The target is a bacterial nucleotidyltransferase domain-containing protein.

Target sequence: MKRIEDIDTGLKPQVIAAIRGVLLEYPEIESAILYGSRATGQWRRASDIDLTLTGKSLTYARLCEIDYELDELLLPWKIDLSILHQIKNPELVRRIEIDGVLLYEAHTKDETVTPSVSGNTS

Starting minibinder sequence: QKLTEKQAEKIIQKIIKKVIKEGLYDDFEYYMYAVYSDPEFSKHRKYFTKDDLYEFWKLFFNMLDDALEELKNQ

Modelled complex:
Amino acid sequence: MKRIEDIDTGLKPQVIAAIRGVLLEYPEIESAILYGSRATGQWRRASDIDLTLTGKSLTYARLCEIDYELDELLLPWKIDLSILHQIKNPELVRRIEIDGVLLYEAHTKDETVTPSVSGNTS
Amino acid sequence: QKLTEKQAEKIIQKIIKKVIKEGLYDDFEYYMYAVYSDPEFSKHRKYFTKDDLYEFWKLFFNMLDDALEELKNQ
């Protein structure tokens, strides 16, 4: 999957950082994928931010909390937020797979060997 | 109680004039500051739903794009 740094999304780095800052607070989020016109480079200044989250533990209740916190950023663009495995439209899922751009990925795989009882497991 | 479209256009035109004069073509932080500190916008802000606010921003960006296109043709 393409990374956000490799694509002209029309979103400045500080916007991406602000969104990532919210997502970091939710360990249930494994990744966030940008799709739609900003992911394909066909954006306009007015374009929405189409964002879908991955994570086995994500619930609709958590999605609502995340959505509220993203709205509190007071960005001038609407963030259309979803959970990838809950999307029922197969054509949309296919387009996300083809055109999706990785905006956020949790860093747990690089960060720890969890310390044992003697100090090295989670 | 909400801004009319005519009132919104007046606020946006004022801000876009300054954007063009100052060369602030991609400074969304300035746009937010200018809108949210505008006295006329501030008078009406509490009556905006979230969707009203996003519609205001879409109008802003569309008017900015139009103004920039017109400037390019001069």

All structures and binding outcomes here come from computed models of the complex, and none has been measured.

## Design 1

Problem: For predicted binding to the target, is the minibinder with M32Q and Y54W an upgrade or a downgrade?

Solution: A downgrade, so the starting sequence remains the parent sequence. Binder Y54, in helix 4, hydrogen-bonds to target D71 and rests against target W77 and K78. Tryptophan still reaches D71 and K78 but loses the bond and the W77 contact. In helix 2, Q32 trades methionine's contact with target P76 for a hydrogen bond to the backbone of target L74, which apparently does not offset the losses.

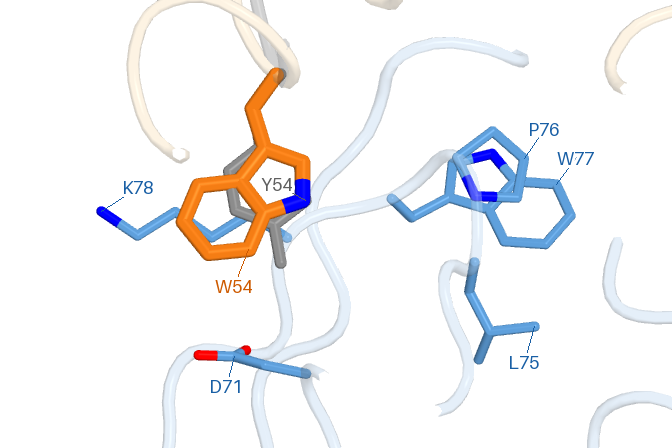
Y54W near target D71, W77 and K78, with the old side chain gray, the new one orange and the target's residues blue. The close-ups each come from a single predicted structure, whose polar contacts are dashed; the text counts only contacts that most of the models share.

## Design 2

Problem: Is the combination of K50Y, Y54G and K58W predicted to be deleterious to binding?

Solution: Yes, severely, and it is discarded. In the parent sequence, these helix 4 residues meet acidic target side chains: K50 lies against D71, Y54 hydrogen-bonds to it, and K58 forms a salt bridge with D48. The variant cannot be placed reliably on the target. Removing both positive charges and the tyrosine side chain plausibly strips this face of its complementarity.

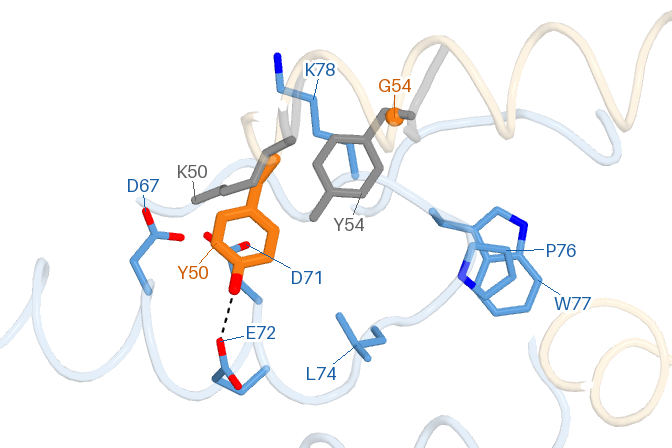
K50Y and Y54G beside target D67, D71, W77 and K78.

## Design 3

Problem: Pick the right word for predicted binding with E29W, M32A and Y54F: stronger or weaker?

Solution: Weaker, so the parent sequence stands. F54 keeps the contacts with target W77 and K78 but lacks the hydroxyl that bonds to target D71. A32 is too short to hold target P76, and binder F28 loses touch with target K12. There are gains, as binder W29 settles against target Q14 and binder K50 pairs with target D67, but they seem insufficient.

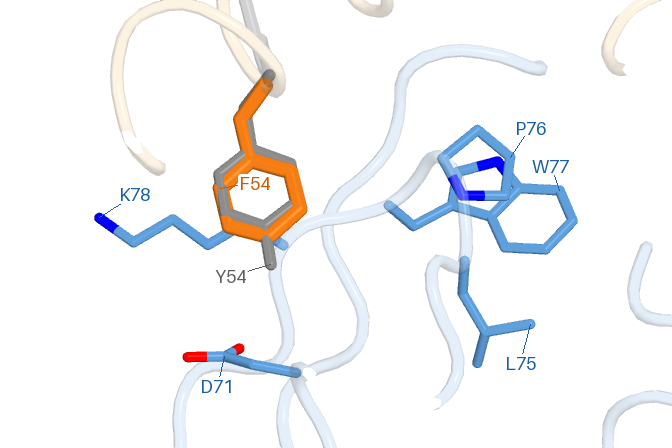
Y54F among target D71, P76, W77 and K78.

## Design 4

Problem: What would you expect if Y25H and L64I were applied to the binder?

Solution: Expect weaker binding; neither replacement is kept. Binder position 25, in a loop, and position 64, in helix 4, only graze target R45, both before and after. The contacts do not explain this result.

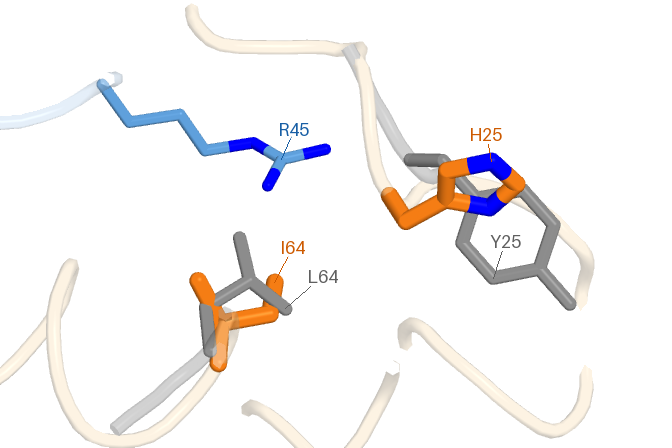
Y25H and L64I near target R45.

## Design 5

Problem: Is the variant with D26Y, K50Q and L64Q expected to keep, gain or lose binding?

Solution: It is likely to lose a great deal, and is dropped. In the parent sequence, loop residue D26 forms a salt bridge with target R45 and a backbone hydrogen bond to target K12, while K50 lies against target D71 and L64 is peripheral. The variant's placement is too uncertain to read new contacts. Neutralizing two binder charges that face opposite charges on the target is a plausible cause.

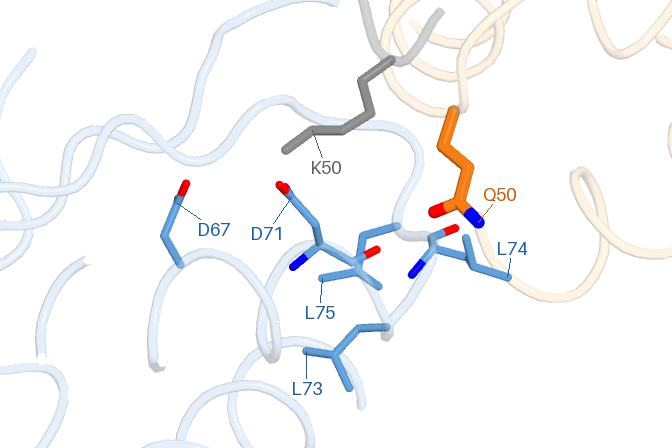
K50Q near target D67 and D71, with the variant laid onto the pose of the parent sequence.

## Design 6

Problem: Is predicted binding tighter or looser after Y54R, L64V and D65E?

Solution: Much looser, leaving the parent sequence unchanged. No dependable binding arrangement emerges. Arginine removes the binder ring that lies against target W77 and K78, and valine shortens a residue that only brushes target R45. Glutamate keeps the charge with which binder D65 pairs with that arginine, but extends its reach. Suitable charge alone may not be enough, though the three effects cannot be separated.

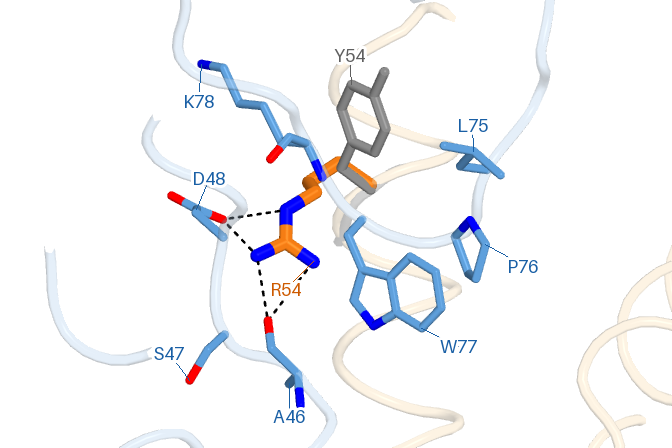
Y54R near target D48, P76, W77 and K78.

## Design 7

Problem: Does the model make the variant with E29T, N62H and D65Q an upgrade or a downgrade?

Solution: A large downgrade, which is not carried forward. Binder D65, in helix 4, lies against target R45 and forms a salt bridge with it, whereas neutral Q65 offers only a hydrogen bond. H62 loses a faint contact with target A46, and T29 stays marginal to target Q14. Binder M32, Y36 and K50 gain contacts with target L75, L74 and D67, respectively, so the lost charge pair is the likeliest explanation.

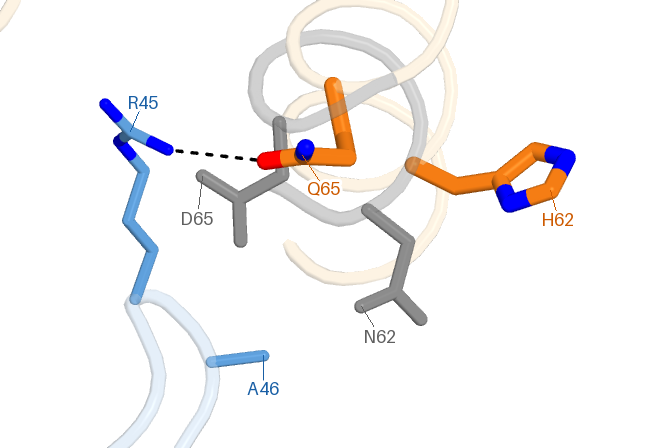
D65Q and N62H beside target R45 and A46.

## Design 8

Problem: Are K58L, D65N and L68G together expected to be deleterious to binding?

Solution: Yes, strongly, and all three are rejected. The model finds no trustworthy placement. Leucine cannot reproduce binder K58's salt bridge with target D48, nor asparagine binder D65's with target R45. Binder L68 hardly reaches that arginine, but glycine there may also loosen helix 4.

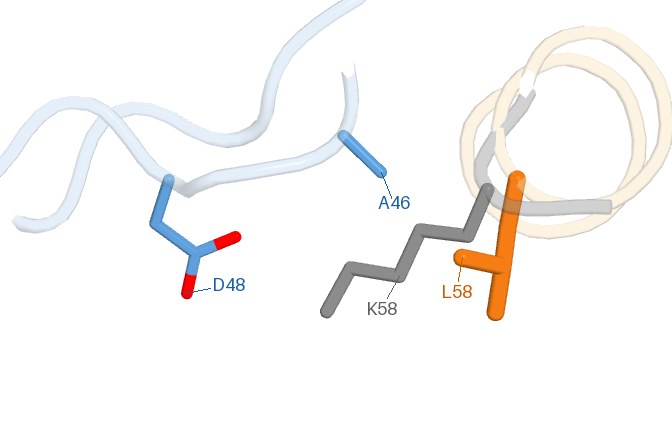
K58L near target A46 and D48.

## Design 9

Problem: Stronger or weaker: which word fits predicted binding with F28S and S42K?

Solution: Stronger, and this design becomes the parent sequence. Binder F28, in helix 2, touches target K12, Q14, V15 and W77, whereas the small serine keeps only W77. Meanwhile, binder M32 gains target L75 and binder Y36 comes to rest on target L74. Removing the bulky ring may let helix 2 settle against this hydrophobic loop. Position 42, in helix 3, has no lasting target contact with either residue, but an indirect contribution from the lysine cannot be excluded.

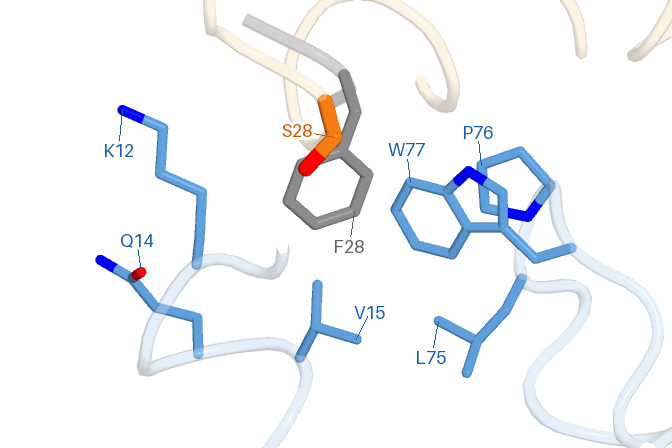
F28S among target K12, Q14, V15 and W77.

## Design 10

Problem: What would you expect from applying M32Q, Y54W and W57F to the parent sequence?

Solution: Expect much weaker binding, so these are set aside. Q32 keeps target P76 but loses methionine's hydrophobic contact with target L75. W54 again gives up the hydrogen bond to target D71 and the contact with target W77. F57 still meets target P76, with a smaller ring, and binder D65 gains contact with target R45. The direction matches design 1, suggesting that the shared pair of replacements fits poorly.

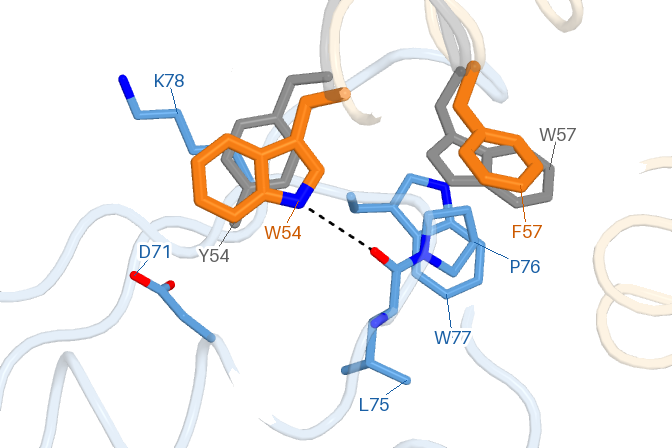
Y54W and W57F near target D71, P76, W77 and K78.

## Design 11

Problem: Should the variant with Y25V, Y36W and W57F be expected to keep, gain or lose binding?

Solution: It is likely to lose binding, and the parent sequence stays. Binder Y36, in helix 2, lies against target L74 and hydrogen-bonds to its backbone. Tryptophan does neither, and binder M32 also slips off target L75. V25 remains at the fringe of target R45, and F57 retains target P76, so the weakened hold of helix 2 is the most visible explanation.

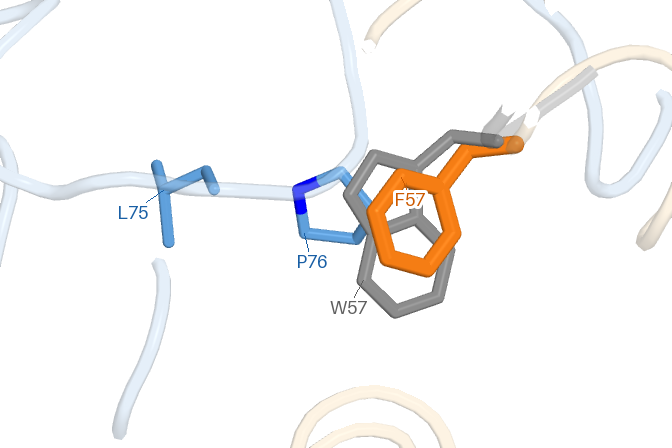
W57F beside target L75 and P76.

## Design 12

Problem: Tighter or looser modelled binding after Y54V and K58A?

Solution: Far looser, and neither is adopted. V54 touches only target K78, without tyrosine's hydrogen bond to target D71 or its contact with target W77. A58 loses the salt bridge with target D48 and makes nothing in its place. Both side chains, on successive turns of helix 4, appear too short and too nonpolar for their acidic partners.

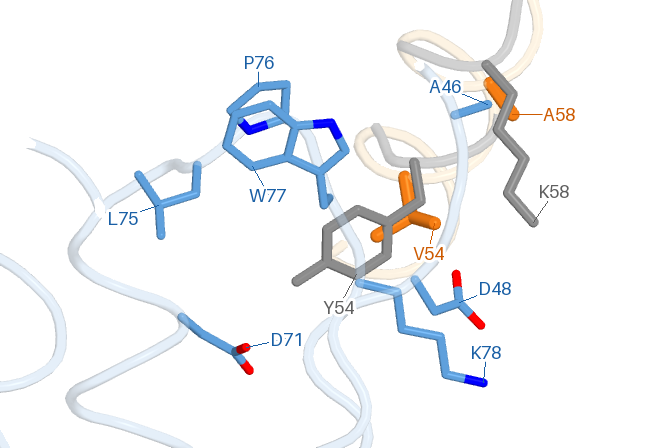
Y54V and K58A near target D48, D71, W77 and K78.

## Design 13

Problem: For predicted binding, is the variant with Y25Q, Y30F and A34L an upgrade or a downgrade?

Solution: An upgrade, and it becomes the parent sequence. Q25 only skims target R45, as tyrosine does, and positions 30 and 34 in helix 2 make no consistent target contact before or after. Binder D26 even loses its backbone hydrogen bond to target K12. The contacts leave the gain unexplained; the more hydrophobic F30 and L34 might stabilize the binder's own fold.

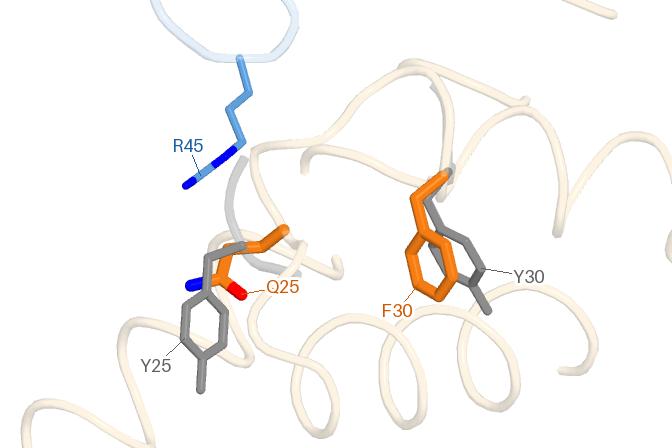
Y25Q and Y30F, shown with target R45.

## Design 14

Problem: Is the set Y31K, W57Y and L64D predicted to be deleterious to binding?

Solution: Yes, highly, so it is discarded. In the parent sequence, W57 lies against target P76, Y31 grazes target P76 and W77, and L64 grazes target R45. The variant has no reliable modelled position. Tyrosine offers the proline a smaller ring, and putting charges in place of two largely nonpolar side chains may disturb the binder's packing.

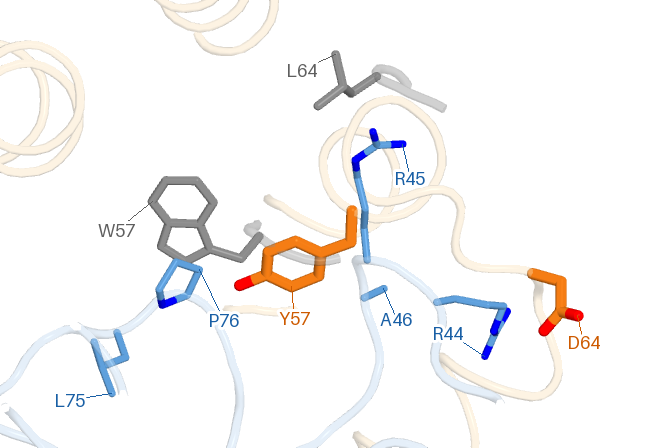
W57Y and L64D near target R45 and P76, with the variant laid onto the pose of the parent sequence.

## Design 15

Problem: Choose the word for predicted binding with D26S and F61Y: stronger or weaker?

Solution: Weaker by a wide margin, and the parent sequence stands. Binder F61, in helix 4, nestles among target R45, A46, P76 and W77. Tyrosine keeps all of these and adds a hydrogen bond to W77. Serine, however, loses binder D26's salt bridge with target R45. That loss may dominate, or the added hydroxyl may be costly to bury; this pair cannot distinguish the two.

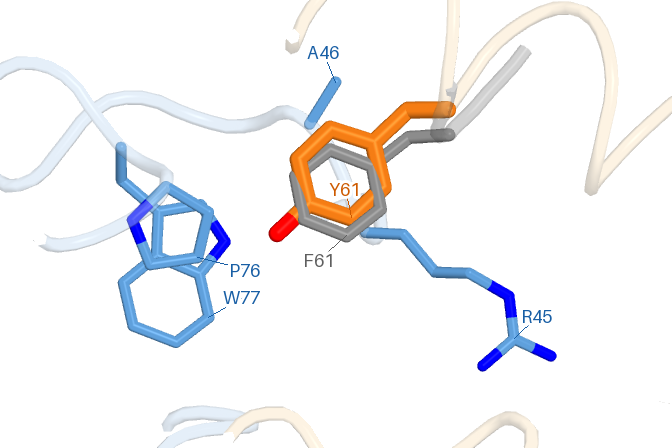
F61Y among target R45, A46, P76 and W77.

## Design 16

Problem: What would you expect if the binder carried Y36F, K50E and F61G?

Solution: Expect far weaker binding; none is retained. The model cannot settle on a complex, and each replacement removes something the parent sequence uses. F36 lacks the hydroxyl that bonds to the backbone of target L74. E50 puts a negative charge where lysine now forms salt bridges with target D67 and D71, probably causing repulsion. G61 removes the ring lodged against target P76 and W77.

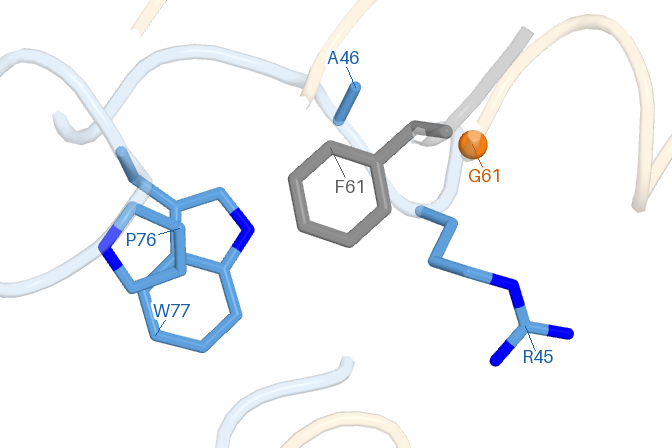
F61G near target R45, A46, P76 and W77.

## Design 17

Problem: Is the variant with Y54V and F61M expected to keep, gain or lose binding?

Solution: It is likely to lose binding, and is not kept. V54 again retains only target K78. Flexible, hydrophobic M61 preserves phenylalanine's contacts, while target R45 gains a backbone hydrogen bond with binder Q25 and contacts with binder L64 and D65. The decline is milder than in design 12, which also removes binder K58, although the parent sequences differ. The loss of Y54 is the more evident cause.

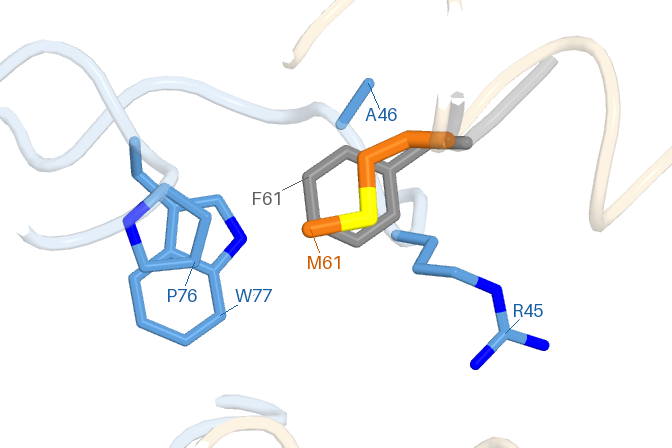
F61M among target R45, A46, P76 and W77.

## Design 18

Problem: Is binding predicted to be tighter or looser after Y36W, Y54W and F61Q?

Solution: Much looser, so the parent sequence is kept. W36 lets go of target L74, and W54 holds only target K78. Q61 still touches target R45 and A46, but exchanges nonpolar contact with target P76 and W77 for hydrogen bonds. Binder M32 loses target L75, and binder K58 its salt bridge with target D48. New contacts from binder Q25, L64 and D65 to target R45 apparently cannot compensate.

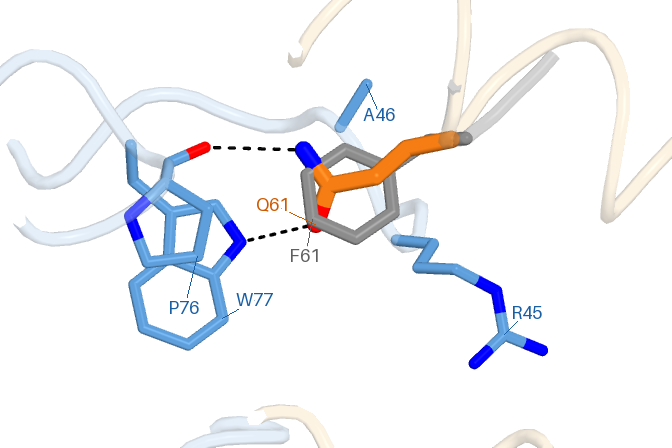
F61Q among target R45, A46, P76 and W77.

## What this target wants

The best overall is design 13, which carries Y25Q, F28S, Y30F, A34L and S42K. Its interface is modelled with confidence, and its predicted binding is far better than that of the starting sequence.

Final sequence: QKLTEKQAEKIIQKIIKKVIKEGLQDDSEFYMYLVYSDPEFKKHRKYFTKDDLYEFWKLFFNMLDDALEELKNQ

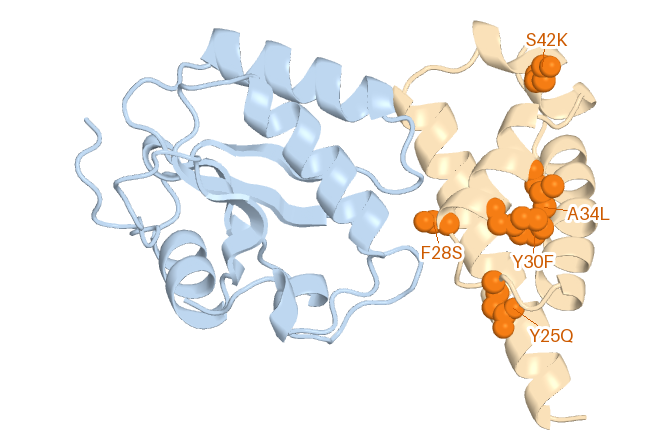
The whole final complex, with the target pale blue, the binder pale orange and the side chains that differ from the start as orange spheres.

The predictions favor nonpolar cover for the target loop from L74 to W77, supplied by binder M32, W57 and F61. They also favor tyrosines at binder positions 36 and 54, where a ring provides packing and a hydroxyl bonds to the backbone of target L74 or to target D71, respectively.

Around this patch, they favor matched charges: binder K50 facing target D67 and D71, binder K58 facing target D48, and binder D26 and D65 facing target R45. A small serine at position 28 and hydrophobic residues at 30 and 34 accompany the predicted gains, though every replacement is tested in combination and none earns individual credit.

The models argue against neutralizing or reversing those charges, exchanging either of these tyrosines even for another aromatic residue, and making position 61 tiny or polar. New hydrogen bonds do not rescue designs that give up these features.